The starting design is a 65-residue minibinder that lays its β-strands and their connecting loops against a bacterial DUF2442 domain-containing protein.

Target sequence: MMLPRINGVRHLHDYVLHLIFANGEEADLDLAGRVRGRGGVFKPLEDIAFFAQVAVDPEAHTLVWPNGVDLDPDGLYSEATGTPLPIPTV

Starting binder sequence: MNIEGKSLEEYIRIFKELGFKVLERVTGVYFMPKEPEFSFRVSLDSPEAAKEAEIYLKMYLKSLQ

Folding the sequences together gives this model.
């Protein structure tokens, strides 16, 4: 049911991150569409210097920013690899 | 017992009673069973969060059969 979690992250440039997943796969992902234009707690992420402070949450194993915003790791893996989301098929 | 149409807070309680560890974060809630590879997340910035939790509960209960 669950896709591989996030083990590592590195900011490359702009809104592009290099991600390392628990299964060893790696990908570069442009996250502009996930952070821009959303408002609220996502607004600080539009600033590249703030966006670059991304880390991996050691409990949730996904991306987290200093203000506590996180992203869905299944969505990130699905976008990176083309793997379908594990949303219900039963 | 009716597992449909509940609030997200009610689903959180239900999953905790089923043995899930629940992590509440700023933009998401993580539901983590003993085997972390079976965990899932619902988005707090989605109006569908409670419905998503309902769907995952149905899937989980079906998987026990």
């Amino acid at each position: 049911m669950m896709l591989p979690r996030i083990n590592g992250v590195r900011h490359l440039h702009d809104y592009v991150l290099h991600l390392i997943f628990a299964n060893g796969e790696e990908a570069d992902l442009d996250l502009a569409g996930r952070v821009r234009g959303r408002g609220g707690v996502f607004k600080p992420l539009e600033d590249i210097a703030f966006f670059a402070q991304v880390a991996v949450d050691p409990e949730a194993h996904t991306l987290v920013w200093p203000n506590g915003v996180d992203l869905d790791p299944d969505g990130l893996y699905s976008e990176a690899t083309g793997t379908p989301l594990p949303i219900p098929t039963v | 017992m009716n597992i449909e149409g509940k609030s997200l807070e009610e689903y959180i309680r239900i999953f905790k009673e089923l043995g899930f560890k629940v992590l509440e974060r700023v933009t998401g809630v993580y539901f983590m069973p003993k085997e972390p590879e079976f965990s899932f997340r619902v988005s707090l910035d989605s109006p569908e969060a409670a419905k998503e939790a309902e769907i995952y509960l149905k899937m989980y209960l079906k998987s026990l059969q």

All structures and outcomes described here are computed predictions, untested by experiment.

Much of the binding site is acidic. The binder's Arg25 forms salt bridges with target Asp57 and Glu59, while target Asp70 takes hydrogen bonds from binder Thr27 and Tyr30 and a salt bridge from binder Arg41. Nearby, binder Val26 and Thr27 cover the target's hydrophobic Val41, Phe42 and Val69, and binder Asp45 pairs with target Arg38. The binder's second helix rests Ile55 and Met59 against target Pro88. Each variant is compared with its parent sequence, the best design up to that point.

If the binder is given S39G, it will likely bind the target about as well as before. Ser39, in the binder's third strand, only grazes target Met2 and Arg5, and glycine does the same. Elsewhere, binder Glu48 meets target Val90, and binder Tyr56 and Met59 meet target Ile87, but these contacts bring no clear advantage. The starting design remains the parent.

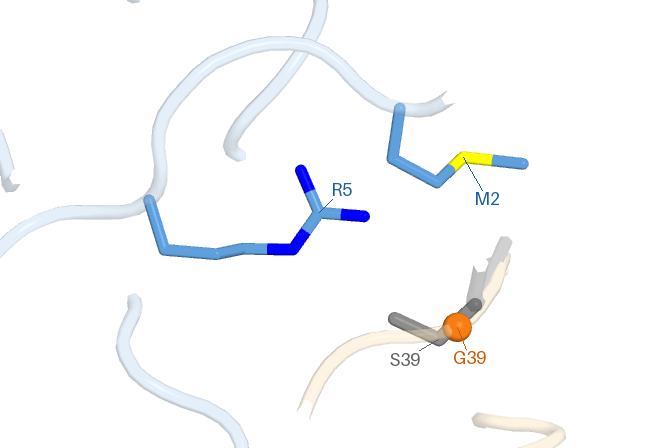
S39G near target Met2 and Arg5, with the old side chain in gray, the new residue in orange and target residues in blue. These views use one predicted model apiece and draw its polar contacts as dashes; only those that persist from model to model count as bonds in the text.

In the event of an I55A mutation, predicted affinity stays about where it was. Shortening this side chain in the second helix removes its contact with target Pro88, while binder Tyr56 picks up target Ile87. Either the proline contact is worth little or the new one offsets its loss. The mutation is not kept.

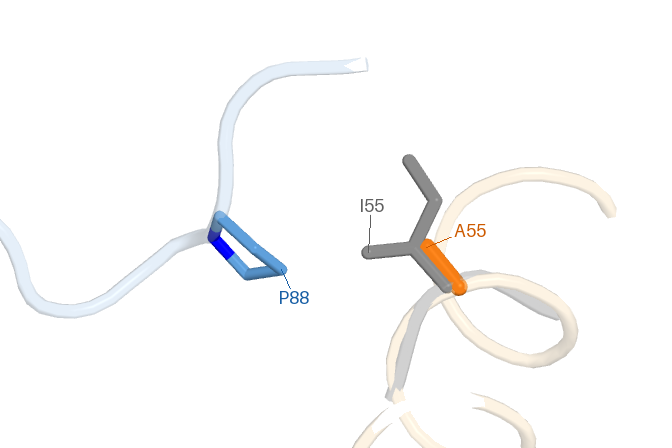
I55A beside target Pro88.

According to the prediction, the E52R variant binds much as the parent sequence does. Glu52, also in the second helix, has no lasting partner on the target, and arginine only brushes target Ile87 and Val90. With no salt bridge to the target made or broken, the charge reversal seems to matter little in this setting. Glutamate stays.

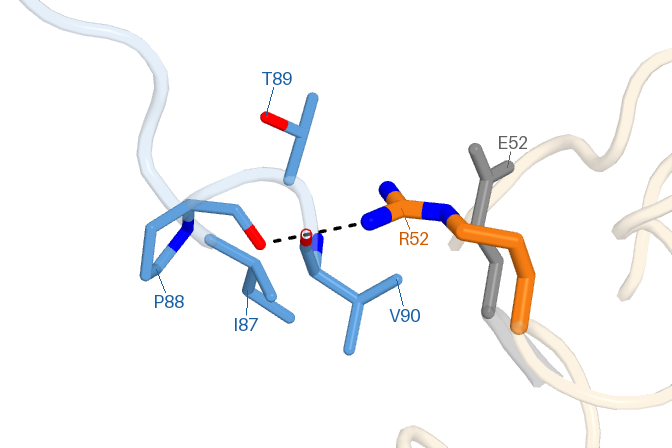
E52R with target Ile87, Pro88, Thr89 and Val90.

With P33K, the modelled binder appears to hold the target more tightly. Neither proline nor lysine at this position in the second strand makes a sustained target contact. The gains lie elsewhere: the backbones of binder Thr27 and Gly28 form hydrogen bonds to target Asp70, and binder Glu52 settles against target Ile87. Proline restricts backbone geometry and lacks an amide hydrogen, so replacing it may let the strand seat better. P33K is carried forward.

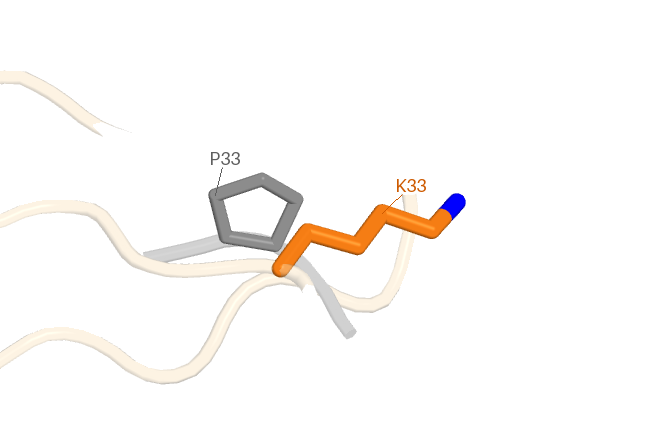
P33K, with no target residue near enough to be drawn.

The E52A mutant is expected to bind about as avidly as its parent. Alanine keeps only a trace of the contact that binder Glu52 now makes with target Ile87, and the backbone hydrogen bond from binder Gly28 to target Asp70 disappears. Neither interaction seems essential here, and the parent is unchanged.

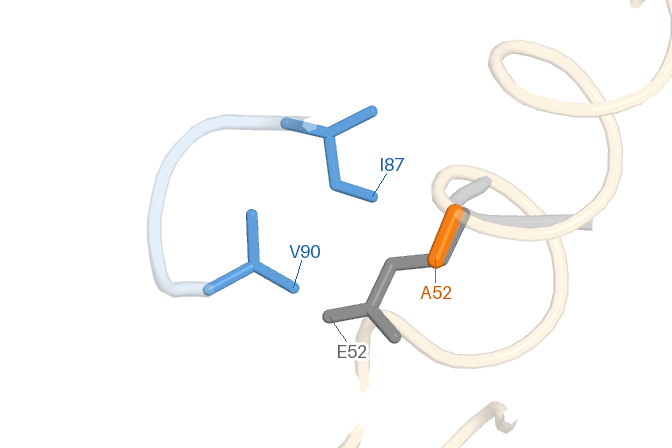
E52A near target Ile87 and Val90.

The F40D variant, modelled in complex with the target, is seemingly a weaker binder. Phe40, in the binder's third strand, only skims target Arg5, whereas aspartate puts a negative charge close to target Asp74. Binder Thr27 and Gly28 lose their backbone hydrogen bonds to target Asp70, and binder Tyr30 leaves target Thr62. Repulsion, perhaps with the loss of a ring that supports the binder's fold, plausibly outweighs new contacts such as a hydrogen bond between binder Ser39 and target Arg5. Phenylalanine is retained.

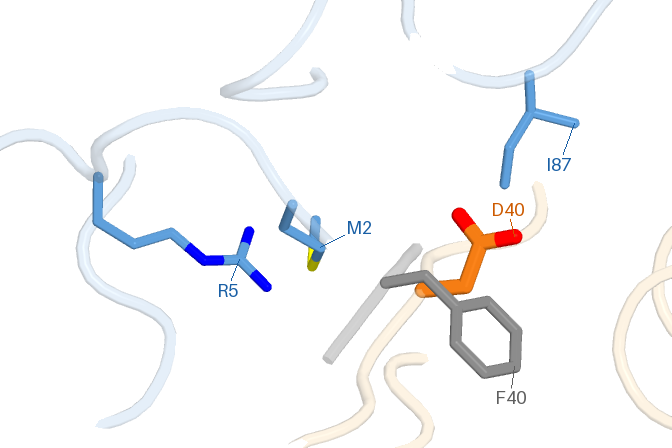
F40D with target Met2, Arg5 and Ile87.

If the binder is given R25H, it is predicted to bind less well. Arginine in this loop forms salt bridges with both Asp57 and Glu59 of the target. Histidine, shorter and mostly uncharged, touches and hydrogen-bonds to Asp57 but makes neither bridge. Binder Val26 gains contacts with target Val41 and Gly68, while binder Thr27 loses its backbone bond to target Asp70 and the second helix loses contacts with target Ile87. The acidic pair probably favors a long, positive side chain, and arginine stays.

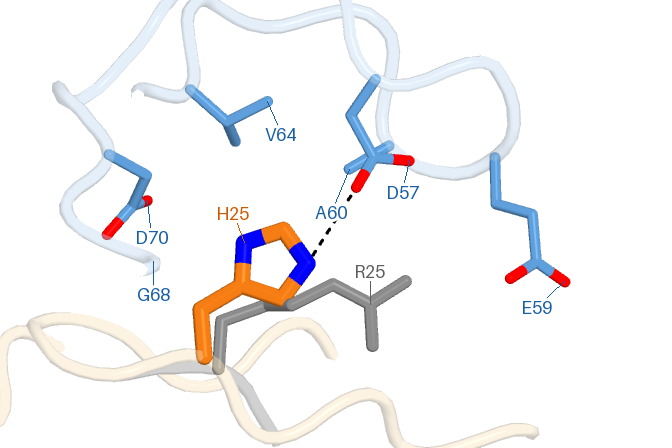
R25H among target Asp57, Glu59, Ala60 and Asp70.

When S39G is made in the parent carrying P33K, predicted affinity increases. Where serine only grazes target Met2 and Arg5, glycine now forms a main-chain hydrogen bond with the backbone of target Met1, as does binder Glu37. Binder Tyr30 also gains a hydrogen bond to the backbone of target Leu71 and a contact with target Pro73. Removing the side chain may let the target's amino terminus lie along the third strand. Since the same mutation makes no clear difference in the starting design, its benefit appears to depend on P33K. The parent sequence becomes P33K/S39G.

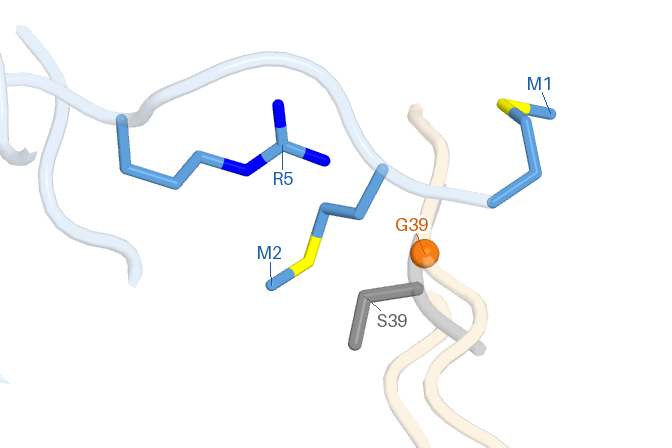
S39G alongside target Met1, Met2 and Arg5.

According to the prediction, adding E52R to this parent gives a poorer binder. Binder Glu52 lies against target Ile87, which arginine hardly reaches. That loss is an incomplete explanation, because alanine gives up much the same contact without penalty in an earlier parent. As arginine itself is tolerated in the starting design, its cost seems to depend on the surrounding sequence. The mutation is dropped.

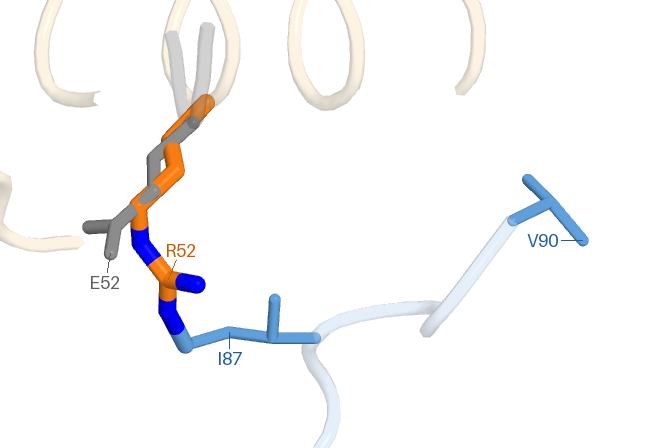
E52R beside target Ile87 and Val90.

With F38T, the binder appears in the model to bind less tightly. Phe38, in its third strand, lies against target Met1, while threonine manages only a glancing contact with target Met2. The backbone hydrogen bonds from binder Glu37 and Gly39 to target Met1 both vanish, suggesting that the ring helps hold the target's terminus in place. The parent keeps phenylalanine.

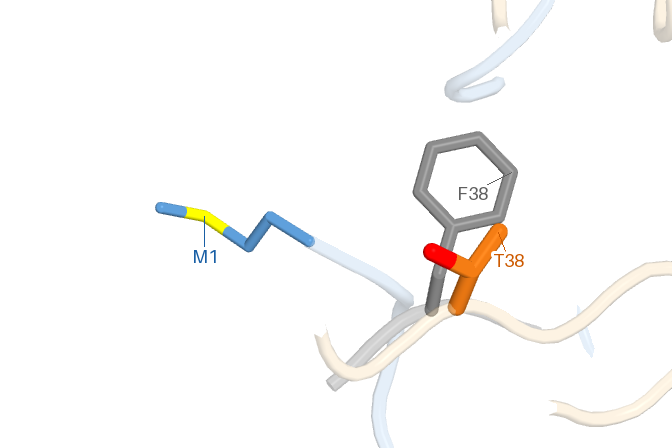
F38T next to target Met1.

The R41E mutant is expected to bind far less avidly than the parent sequence. From the third strand, binder Arg41 forms a salt bridge with target Asp70, hydrogen-bonds to that residue's backbone and leans on target Leu71 and Asp72. With glutamate, the binder cannot be placed reliably on the target, so no new contacts can be described. A likely cause is repulsion between the added carboxylate and the target's aspartates. The variant is set aside.

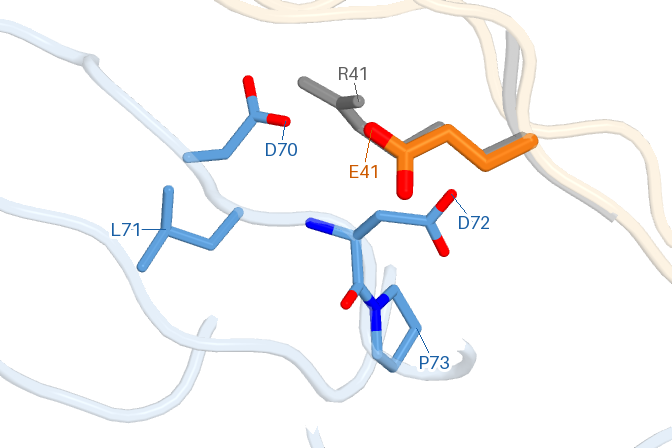
R41E, superimposed on the parent's pose, with target Asp70, Leu71, Asp72 and Pro73.

The F38I variant, modelled with the target, is seemingly a much weaker binder. Isoleucine touches target Met1, as phenylalanine does, yet binder Glu37 and Gly39 lose their backbone bonds to that methionine, and binder Tyr56 loses contact with it too. Hydrophobic character alone is apparently insufficient. Isoleucine and threonine both branch at the β-carbon and lack a flat ring, so shape may be what matters, although the contacts do not clearly explain why isoleucine costs more. Phe38 remains in the binder.

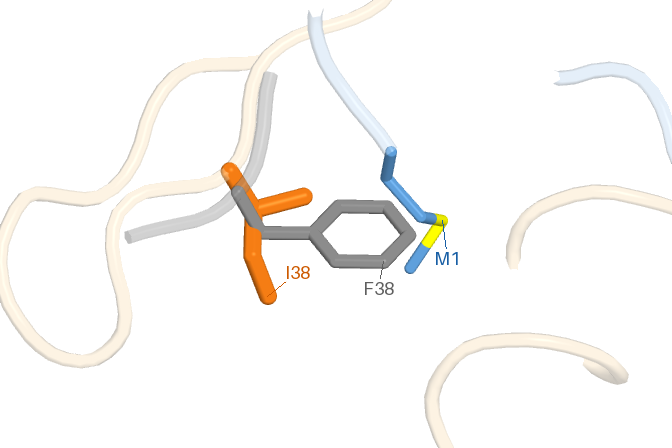
F38I next to target Met1.

If the binder is given E37K, its predicted binding weakens. Lysine at this loop position preserves both the backbone hydrogen bond to target Met1 and the contact with target Met2. The visible loss is elsewhere, in the backbone bond from binder Thr27 to target Asp70. Local contacts do not explain the result, though a positive side chain might be less welcome beside the target's amino terminus. Glutamate is kept.

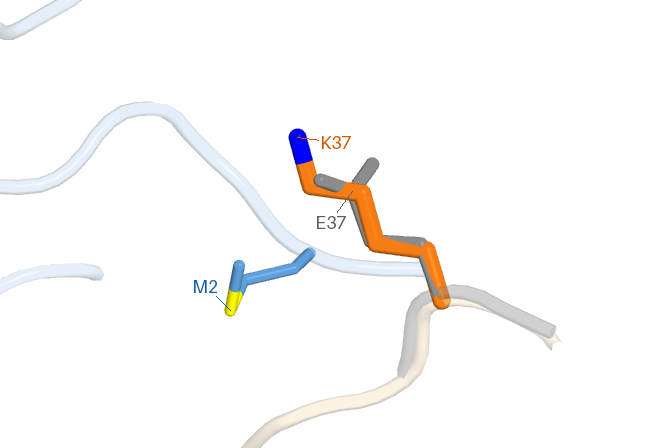
E37K beside target Met2.

In the event of an M59K mutation, affinity is expected to fall. Met59, in the binder's second helix, lightly touches target Met1, Pro86 and Ile87. Lysine presses more closely on Met1 and Ile87 and hydrogen-bonds to the backbone of Pro86. However, target Met1 loses its backbone bond to binder Gly39 and its contact with binder Tyr56, so the new interactions may displace more useful ones. The parent is unchanged.

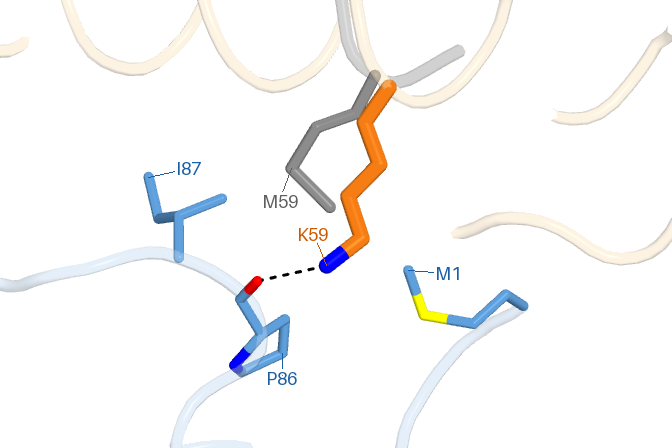
M59K with target Met1, Pro86 and Ile87.

According to the prediction, the R41G variant binds better than the parent sequence. Glycine gives up arginine's salt bridge and hydrogen bond to target Asp70 and makes only faint contact with target Asp72 and Asp74. Other binder residues adjust: Arg25 now reaches target Asp70, and Tyr30 trades its interactions with target Ala60, Leu71 and Pro73 for contact with target Asp72 and a hydrogen bond to its backbone. Removing a bulky side chain may allow a better fit. This also suggests that R41E suffers more from the added negative charge than from the missing arginine. R41G is carried forward.

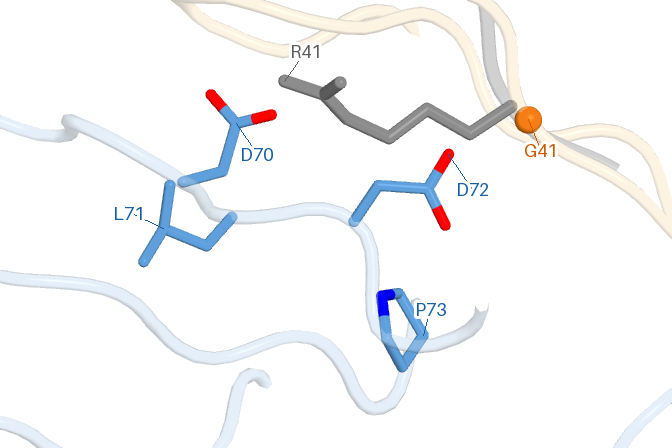
R41G with target Asp70, Leu71, Asp72 and Pro73.

With M59F, the modelled binder appears to grip the target less tightly. Phenylalanine turns methionine's light contacts with target Met1 and Ile87 into firmer ones, so the contacts offer no clear reason for the decline. Lysine also engages these two residues and is also disfavored, which hints that this spot is easily crowded. Methionine stays.

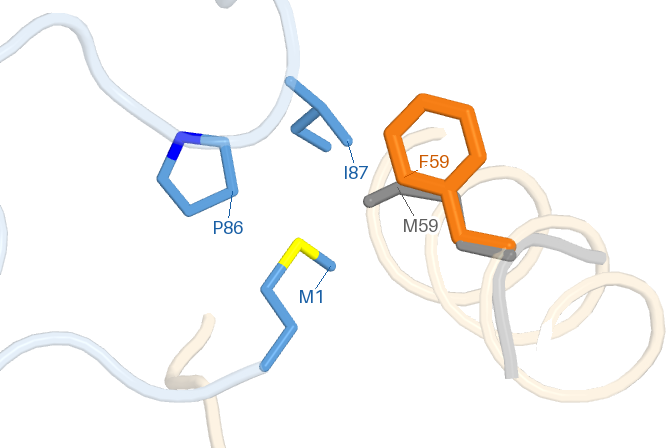
M59F with target Met1, Pro86 and Ile87.

The best design overall is P33K/S39G/R41G, which has a confidently modelled interface and is predicted to bind far better than the starting design.

Final binder sequence: MNIEGKSLEEYIRIFKELGFKVLERVTGVYFMKKEPEFGFGVSLDSPEAAKEAEIYLKMYLKSLQ

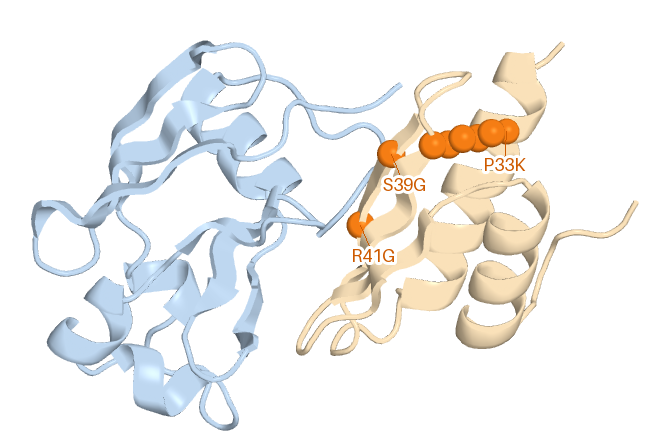
The final complex, with the target in pale blue, the binder in pale orange and the P33K/S39G/R41G positions as orange spheres.

The predictions favor a binder that surrounds target Asp70 with hydrogen bonds, here from the backbone of binder residues 26 to 28 and the side chains of Thr27 and Tyr30. Binder Val26 and Thr27 also cover the adjacent hydrophobic patch, and arginine is preferred to histidine at position 25, opposite target Asp57 and Glu59. A second anchor is target Met1, held by the backbones of binder Glu37 and Gly39 and by the aromatic side chains of binder Phe38 and Tyr56. Lysine is favored over proline at binder position 33, and in that background glycine is favored at 39 and then at 41, probably because it leaves room for a closer fit.

The predictions disfavor acidic residues at binder positions 40 and 41, near the target's aspartates, as well as threonine or isoleucine at 38, lysine at 37 and, once the Met1 anchor has formed, arginine at 52. At position 59 they prefer the light touch of methionine to the closer contact of lysine or phenylalanine. Against this target, a side chain is best judged by the backbone hydrogen bonds and neighboring contacts it permits, as well as by the contacts it makes itself.